The target is the 3-hydroxymyristoyl/3-hydroxydecanoyl-(acyl carrier protein) dehydratase from Epilithonimonas.

Target sequence: MENLLPNSDKDFIGNLIPQRFPFVMVGGLLEYSENHLISEFVIKEDNIFVNENTFQASGLIEHQAQSVALHTGYKYFLLGKESPTGYIGAIKSFEAEILPQIGDVLKSEATIINEMMGVTLVEIITKINDKVIAKSQMKTVVK

Starting minibinder: MSKIEKVYEALKKVLPDVEVLLNAPSNPTYLILTFEGGKKEIVHIFIFIEVENVKTPEGHPLYYISASPEESVEEIVERAKELVKKVRELN

Structure prediction before any mutation:
């Protein structure tokens, strides 16, 4: 199905990740390939990680983690298989220069750097209006 | 119950004014604590996540507790209580 993406349908996204309201920090899947994904997320006033109009670093970390989870979820969706339980084993690095505000649209690019023995190293770059505002490297594990 | 779920249940009892969330409804891998800090700001603490090199904007620290496999439920709960207390005392 070539026209599945981009897709921001709540049921579609919700079926790709294990998190549920109010802990959903991804809103759309824009692009996908074997080692790459672009996600999208709009910062809303009622988001649990918003404090005084600002989306906190903890929320950014969660958004980036769920973007990685989207990659795994969509991979198995395309295979017609149930997705394994994927989760963050470690945050190797996280840097944020600025924090998003209510109304900002996050676009995150997740790139799989290498994969060995069920452990995947992923680089995530988050942008607002094409400007990088945060970067991370995470190790993820699937069972 | 897993260690994470045991810590979750214990923290809900000993920190009733702190919201304790599992990161997923099934097969959780970490906890998020949410509470009002000493400056009346909303604070989050991750528990059971290993974090290494972190750089955030000034005034927006990341709080976390990485727990080793050898730590008991009681030890982790005490570390969490102490960190909540410390954060509230920063004001």
């Amino acid at each position: 199905m070539e026209n599945l993406l981009p897709n921001s349908d709540k049921d579609f996204i919700g079926n790709l990740i294990p998190q549920r309201f109010p802990f959903v920090m991804v809103g759309g899947l824009l692009e996908y390939s074997e080692n790459h994904l672009i996600s999208e997320f709009v910062i809303k006033e009622d988001n649990i990680f918003v404090n005084e109009n600002t989306f906190q670093a903890s929320g950014l970390i969660e958004h980036q983690a769920q973007s990685v989870a989207l990659h795994t979820g969509y991979k198995y969706f395309l295979l017609g298989k149930e997705s394994p339980t994927g989760y963050i084993g470690a945050i190797k690095s996280f840097e944020a220069e600025i924090l998003p505000q209510i109304g900002d649209v996050l676009k995150s690019e997740a790139t799989i750097i290498n994969e060995m023995m069920g452990v995947t190293l992923v680089e995530i770059i988050t942008k607002i209006n094409d400007k990088v505002i945060a970067k991370s490297q995470m190790k993820t594990v699937v069972k | 119950m897993s260690k994470i779920e045991k810590v979750y249940e214990a923290l809900k009892k000993v920190l009733p004014d702190v919201e304790v969330l599992l990161n997923a409804p099934s097969n959780p891998t970490y906890l998020i604590l949410t509470f009002e800090g000493g400056k009346k700001e909303i604070v989050h603490i991750f528990i059971f996540i290993e974090v290494e090199n972190v750089k955030t904007p000034e005034g927006h620290p990341l709080y976390y507790i990485s727990a080793s496999p050898e730590e008991s439920v009681e030890e982790i709960v005490e570390r969490a209580k102490e960190l909540v207390k410390k954060v509230r005392e920063l004001n």

All structures and binding outcomes here come from computation, and none has been measured.

The first mutant, His60→Thr, is predicted to bind about as tightly as the starting design, which serves as the reference. In a binder loop, His60 hydrogen bonds to the target's Gln56 and rests against its Leu99. Threonine keeps only the Leu99 contact, so the hydrogen bond seems dispensable. The reference stays the same unless a mutant beats it.

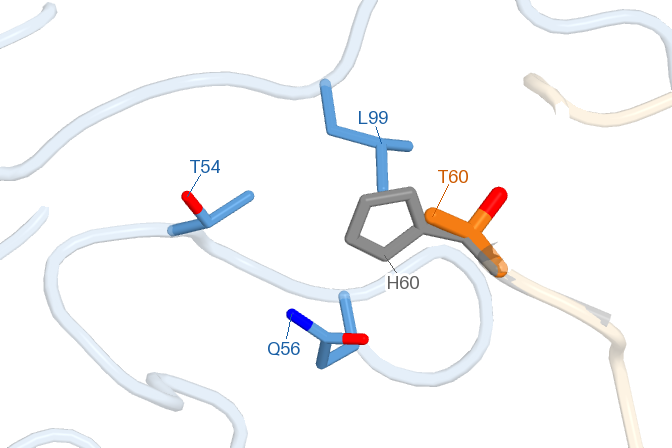
His60→Thr beside target Thr54, Gln56 and Leu99, with the old side chain gray, the new one orange and target residues blue, as in all the close-ups. Dashes in these pictures mark polar contacts in a single prediction; the description keeps to bonds found in a majority of the models.

With Val51→Glu and Leu62→Ile together, predicted affinity falls sharply, and the model cannot place the binder reliably. In the reference, these loop residues lie against target Ile91, and against Ser58 and Ile61, respectively. A charge beside Ile91 could be costly, as could a differently branched side chain at 62, but the pair cannot be separated.

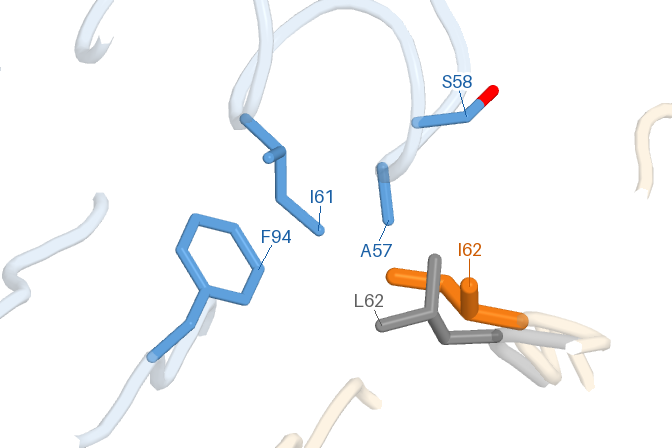
Leu62→Ile near target Ala57, Ser58, Ile61 and Phe94.

Glu50→Ile plus Pro57→Arg comes out far behind in the prediction, with no dependable bound structure. Binder Glu50 touches target Ala90 and pairs its backbone with Ile91, while Pro57 nestles among target Ala96, Ile98 and Leu99. A long, charged arginine looks ill suited to that nonpolar patch, although the isoleucine may contribute too.

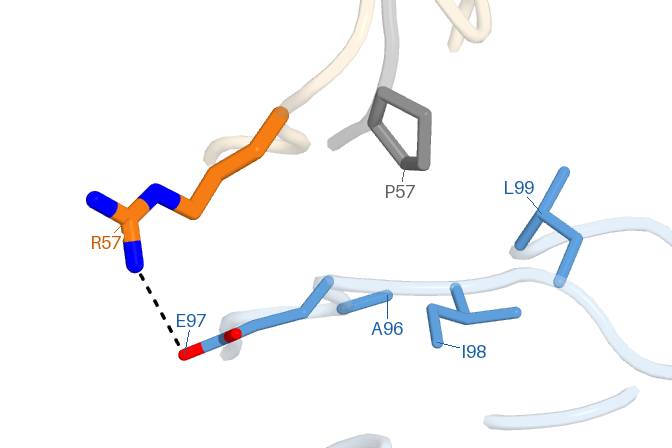
Pro57→Arg with target Ala96, Glu97, Ile98 and Leu99.

Combining Phe46→Gln with His60→Leu gives a much poorer predicted binder whose position on the target is uncertain. Phe46 extends from the binder's third strand onto the target helix at Ser58 and Ile61. Since position 60 tolerates threonine, I suspect the loss of the aromatic ring more, but leucine at 60 is untested alone.

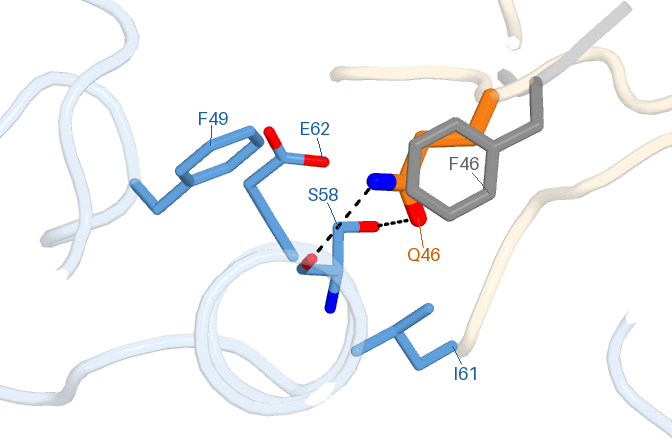
Phe46→Gln among target Phe49, Ser58, Ile61 and Glu62.

For Glu52→Ser with Val54→Arg, predicted affinity decreases steeply and no trustworthy complex emerges. The binder's Glu52 normally makes a backbone hydrogen bond to target Ile91 and a salt bridge to Lys92, while Val54 grazes Phe94. Serine offers less surface to Lys92, and arginine brings bulk and charge near an aromatic ring. Either could disturb this loop.

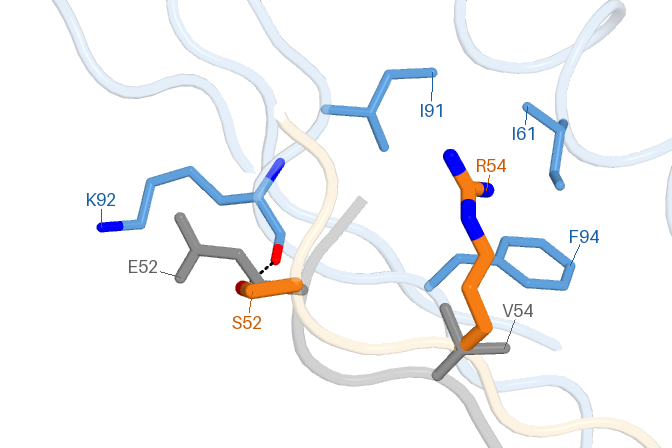
Glu52→Ser and Val54→Arg with target Ile61, Ile91, Lys92 and Phe94.

Pro57→Ser on its own is predicted to bind far more weakly. Serine hydrogen bonds to the backbone of target Ala96 and Glu97, but gives up proline's packing against Ala96, Ile98 and Leu99. Nearby, binder Lys55 loses contact with target Glu95. The new polar bonds apparently cannot replace a compact nonpolar ring, which may also hold the loop in shape.

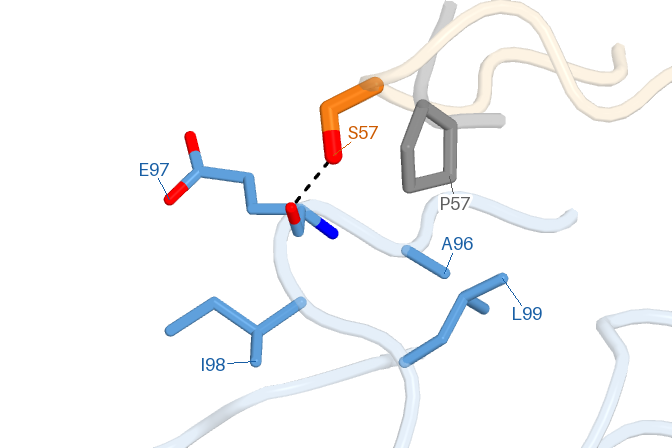
Pro57→Ser alongside target Ala96, Glu97, Ile98 and Leu99.

Glu50→Gln leaves predicted affinity essentially unchanged. Glutamine keeps both the contact with target Ala90 and the backbone bond to Ile91, neither of which needs a negative charge. Elsewhere, binder His44 lets go of target Ser58 and Val54 settles against target Phe94, to no clear net effect.

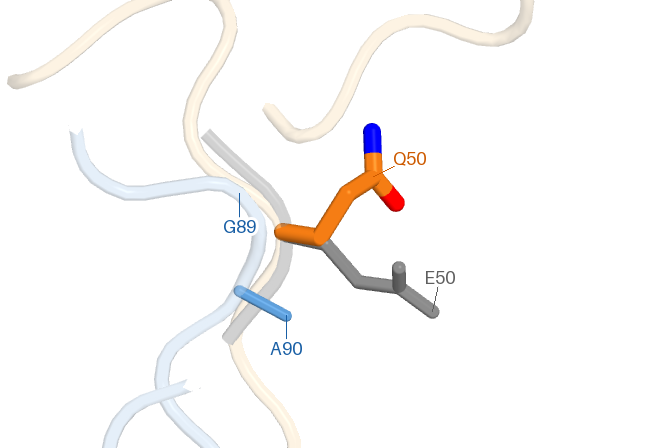
Glu50→Gln next to target Gly89 and Ala90.

Thr29→Ser, on the binder's second strand, also comes out level in the prediction. Serine still reaches target Tyr87, and binder Tyr30 and Ile49 pick up contacts with target Ile88. Threonine's extra methyl group seems to matter little.

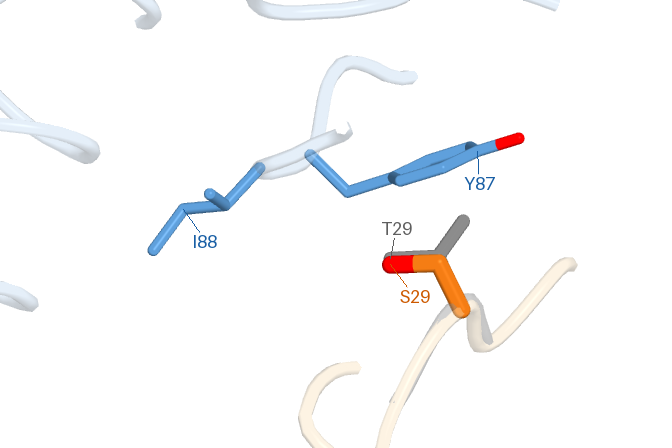
Thr29→Ser by target Tyr87 and Ile88.

The mutant with Thr34→Asn and Thr56→Val is predicted to bind more tightly, and it becomes the reference. Thr34, on the second strand, has no consistent partner, and asparagine only brushes target Ile48. In the loop, valine lies against target Phe94 just as threonine does. Trading a hydroxyl for a methyl plausibly suits that aromatic neighbor, but neither mutation is tested alone. The gain comes despite binder Asn53 losing its main-chain pairing with target Lys92.

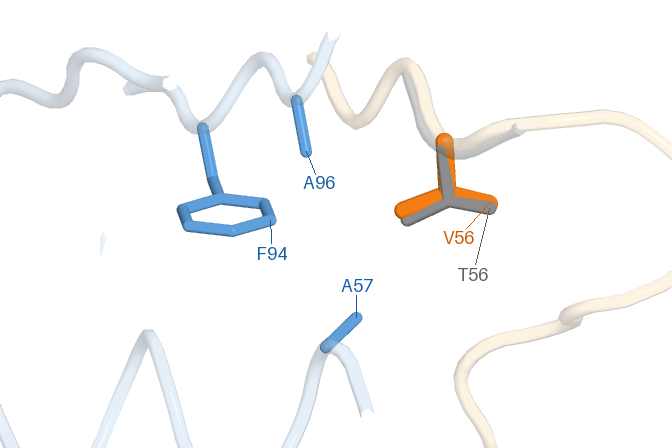
Thr56→Val with target Ala57, Phe94 and Ala96.

His44→Asn with Pro57→Trp falls far behind in the prediction and yields no reliable binding mode. His44, on the third strand, hydrogen bonds to the backbone of target Ile48 and leans on Phe49, which the shorter asparagine may struggle to do. Tryptophan is nonpolar but may be too large for proline's niche. Either or both could be responsible.

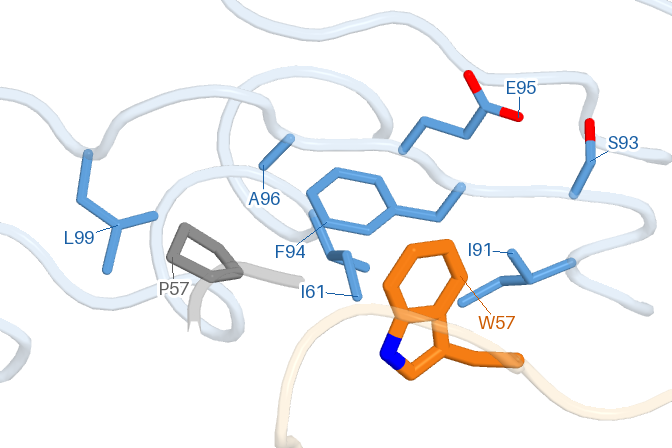
Pro57→Trp laid onto the earlier design's pose, near target Phe94, Glu95, Ala96 and Leu99.

Leu22→Ile makes no appreciable difference to predicted affinity, so it is not kept. Leucine on this first-strand site has no lasting contact with the target, and isoleucine only skims target Phe23. Binder Pro25 also slips away from target Arg20.

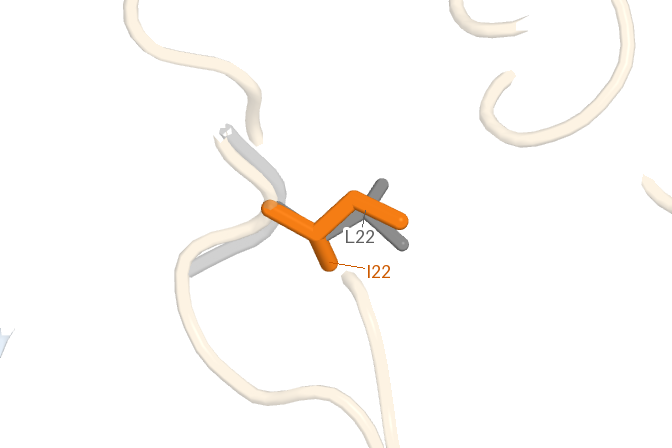
Leu22→Ile, with no target residue close enough to be drawn.

Tyr30→Phe is a poorer predicted binder. From the second strand, tyrosine sits against target Phe23 and Ile88 and hydrogen bonds to Glu62. Phenylalanine lacks the hydroxyl, loses the packing as well, and is left with a faint contact to Glu62. In this reference, the hydroxyl probably helps seat the ring on a partly polar surface.

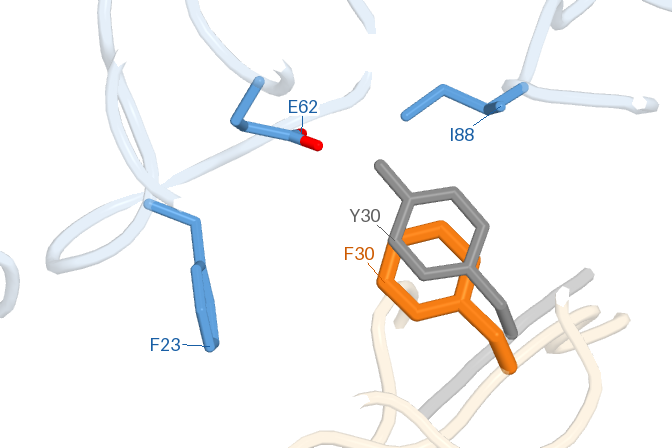
Tyr30→Phe with target Phe23, Glu62 and Ile88.

With Pro28→Ser, predicted affinity rises greatly, making this the new reference. Neither residue has a persistent target contact, so the effect looks indirect. Binder Leu21 now meets target Phe23, Asn23 hydrogen bonds to target Glu62, and Pro25 shifts from target Arg20 to Pro18. Meanwhile, binder Thr29 leaves target Tyr87, and Tyr30 gives up its own bond to Glu62. Removing a rigid proline from the second strand may let the preceding loop settle better.

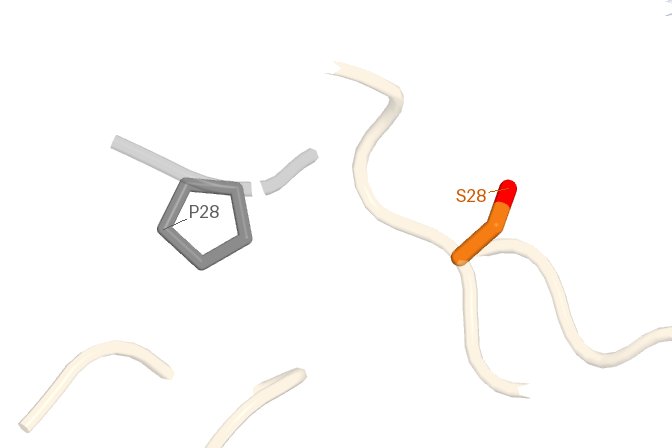
Pro28→Ser, with the old binder laid onto the new pose and no target residue near enough to be drawn.

Asn23→Phe together with Pro25→Trp is predicted to bind more weakly, though both side chains reach more of the target. The new phenylalanine on the first strand spreads over target Phe23, Ile48, Phe49 and Glu62. The tryptophan in the next loop reaches target Val68, Ala69 and Gly86 through Ile88, with hydrogen bonds to the backbone there. However, Asn23's bond to target Glu62 and binder Ser26's bond to target Gln19 disappear. The added bulk may be displacing well-matched polar contacts.

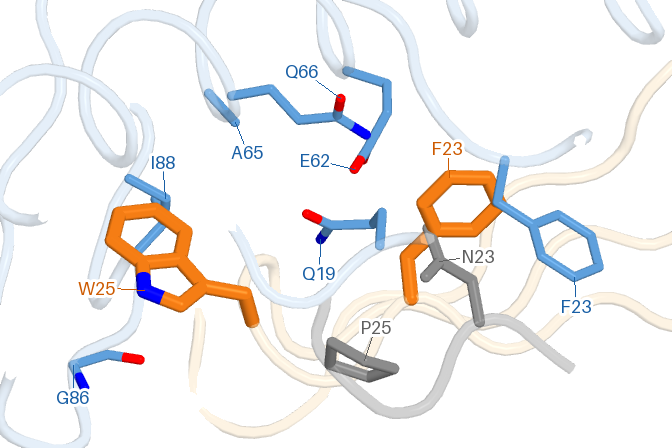
Pro25→Trp and Asn23→Phe among target Gln19, Phe23, Glu62, Gly86 and Ile88.

Predicted affinity also decreases for Asn23→Leu alone. Leucine is close to asparagine in size and still touches target Phe23, but it meets Glu62 with no way to hydrogen bond. Binder Ser26 loses its bonds to target Gln19 and Glu62, and Tyr30 moves off target Phe23. This suggests that asparagine's amide supports a small polar network.

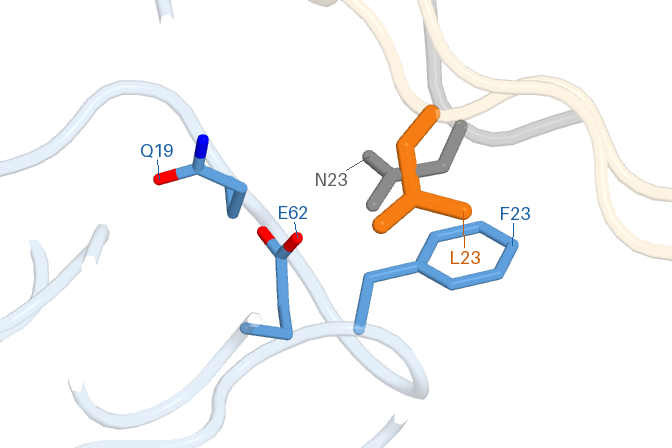
Asn23→Leu with target Gln19, Phe23 and Glu62.

Asn23→Ser paired with Leu62→Asn is a far poorer predicted binder, and the model finds no convincing placement for it. Serine is polar but may be too short to stand in for asparagine at target Glu62. At binder position 62, an amide replaces the leucine that covers target Ala57 and Ser58. How the loss divides between them is unknown.

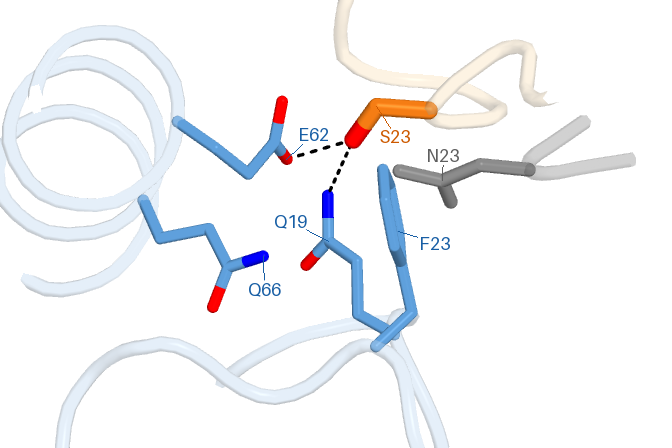
Asn23→Ser near target Gln19, Phe23, Glu62 and Gln66.

The binder's Glu52→Gln is predicted to bind about as well as the reference. The salt bridge to target Lys92 goes, but glutamine still lies along that lysine and keeps the backbone bond to Ile91. Loss of this charge is therefore an unlikely explanation for the earlier drop with Glu52→Ser and Val54→Arg.

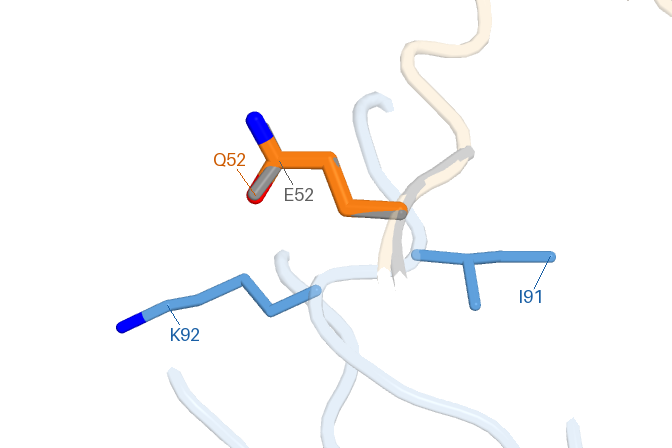
Glu52→Gln beside target Ile91 and Lys92.

Leu22→Ile, now tried with Ser28 in place, comes out ahead in the prediction and is carried forward. Both side chains make only glancing contact with target Phe23. Binder Phe46 gains a contact with target Ile91, while Leu21 loses its own with Phe23, which does not clearly explain the gain. Isoleucine's preference for strands might help, but its earlier neutral result suggests that any benefit depends on the surrounding sequence.

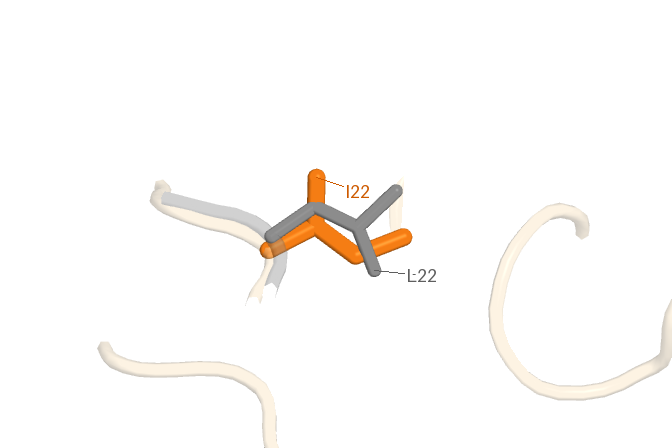
Leu22→Ile in the Ser28 background, with no target residue within drawing range.

With Glu50→Phe, predicted affinity holds roughly steady, and the reference is retained. Phenylalanine preserves the backbone hydrogen bonds to target Gly89 and Ile91 and the contact with Ala90. Glutamate, glutamine and phenylalanine all serve here, so the main chain probably does most of the work.

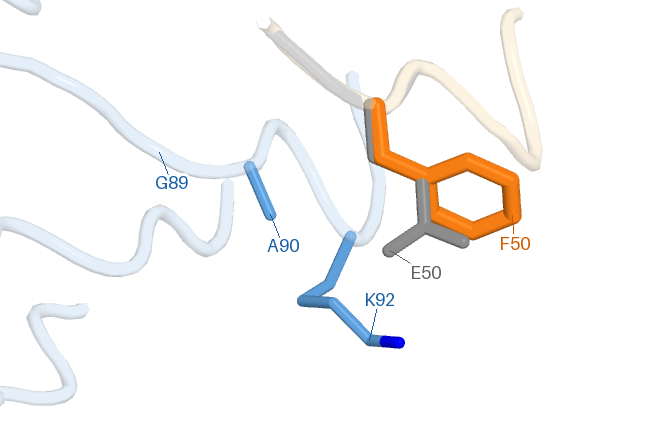
Glu50→Phe with target Gly89, Ala90 and Lys92.

The best design overall carries Leu22→Ile, Pro28→Ser, Thr34→Asn and Thr56→Val. It is predicted to bind far more tightly than the starting design, and its interface is modelled with confidence.

Final sequence: MSKIEKVYEALKKVLPDVEVLINAPSNSTYLILNFEGGKKEIVHIFIFIEVENVKVPEGHPLYYISASPEESVEEIVERAKELVKKVRELN

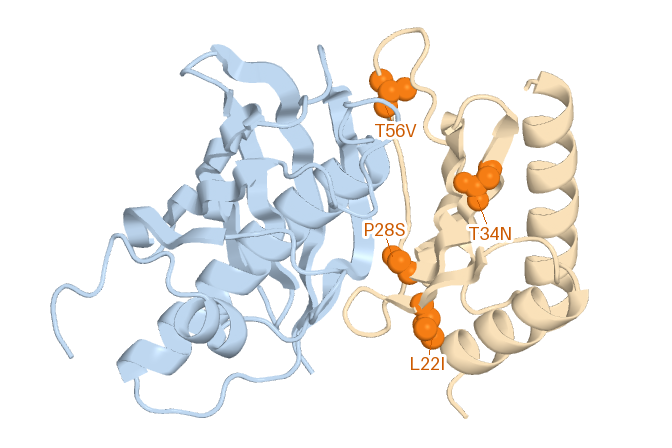
The whole final complex, with the target pale blue, the binder pale orange and the side chains that differ from the start as orange spheres.

On this target, the predictions favor a binder whose backbone pairs with the strand running from Gly89 to Ala96, here through binder residues 50, 52, 53 and 55. Positions 50 and 52 do not need their charges. Around that pairing, the best design places nonpolar side chains: Ile49 and Val51 against target Ile91, Val56 against Phe94, and Pro57 against Ala96, Ile98 and Leu99. Proline is the one to keep, since serine alone causes a large predicted loss and the mutants containing arginine or tryptophan fare badly too.

Over the target helix from Ala57 to Ile61, the predictions favor leaving binder His44, Phe46 and Leu62 in place. That evidence is weaker, because they, like Val51, are changed only in double mutants. Near target Gln19, Phe23 and Glu62, the preferred arrangement mixes packing with hydrogen bonding, using Asn23, Ser26 and Tyr30 on the binder. Stripping the polar group from position 23 or 30 lowers predicted affinity, and large aromatics at 23 and 25 together add contact without benefit.

Residues with little or no direct contact count as well. The predictions strongly favor serine over proline at binder position 28 and, with that serine present, isoleucine over leucine at 22, probably because they influence how the neighboring residues meet the target.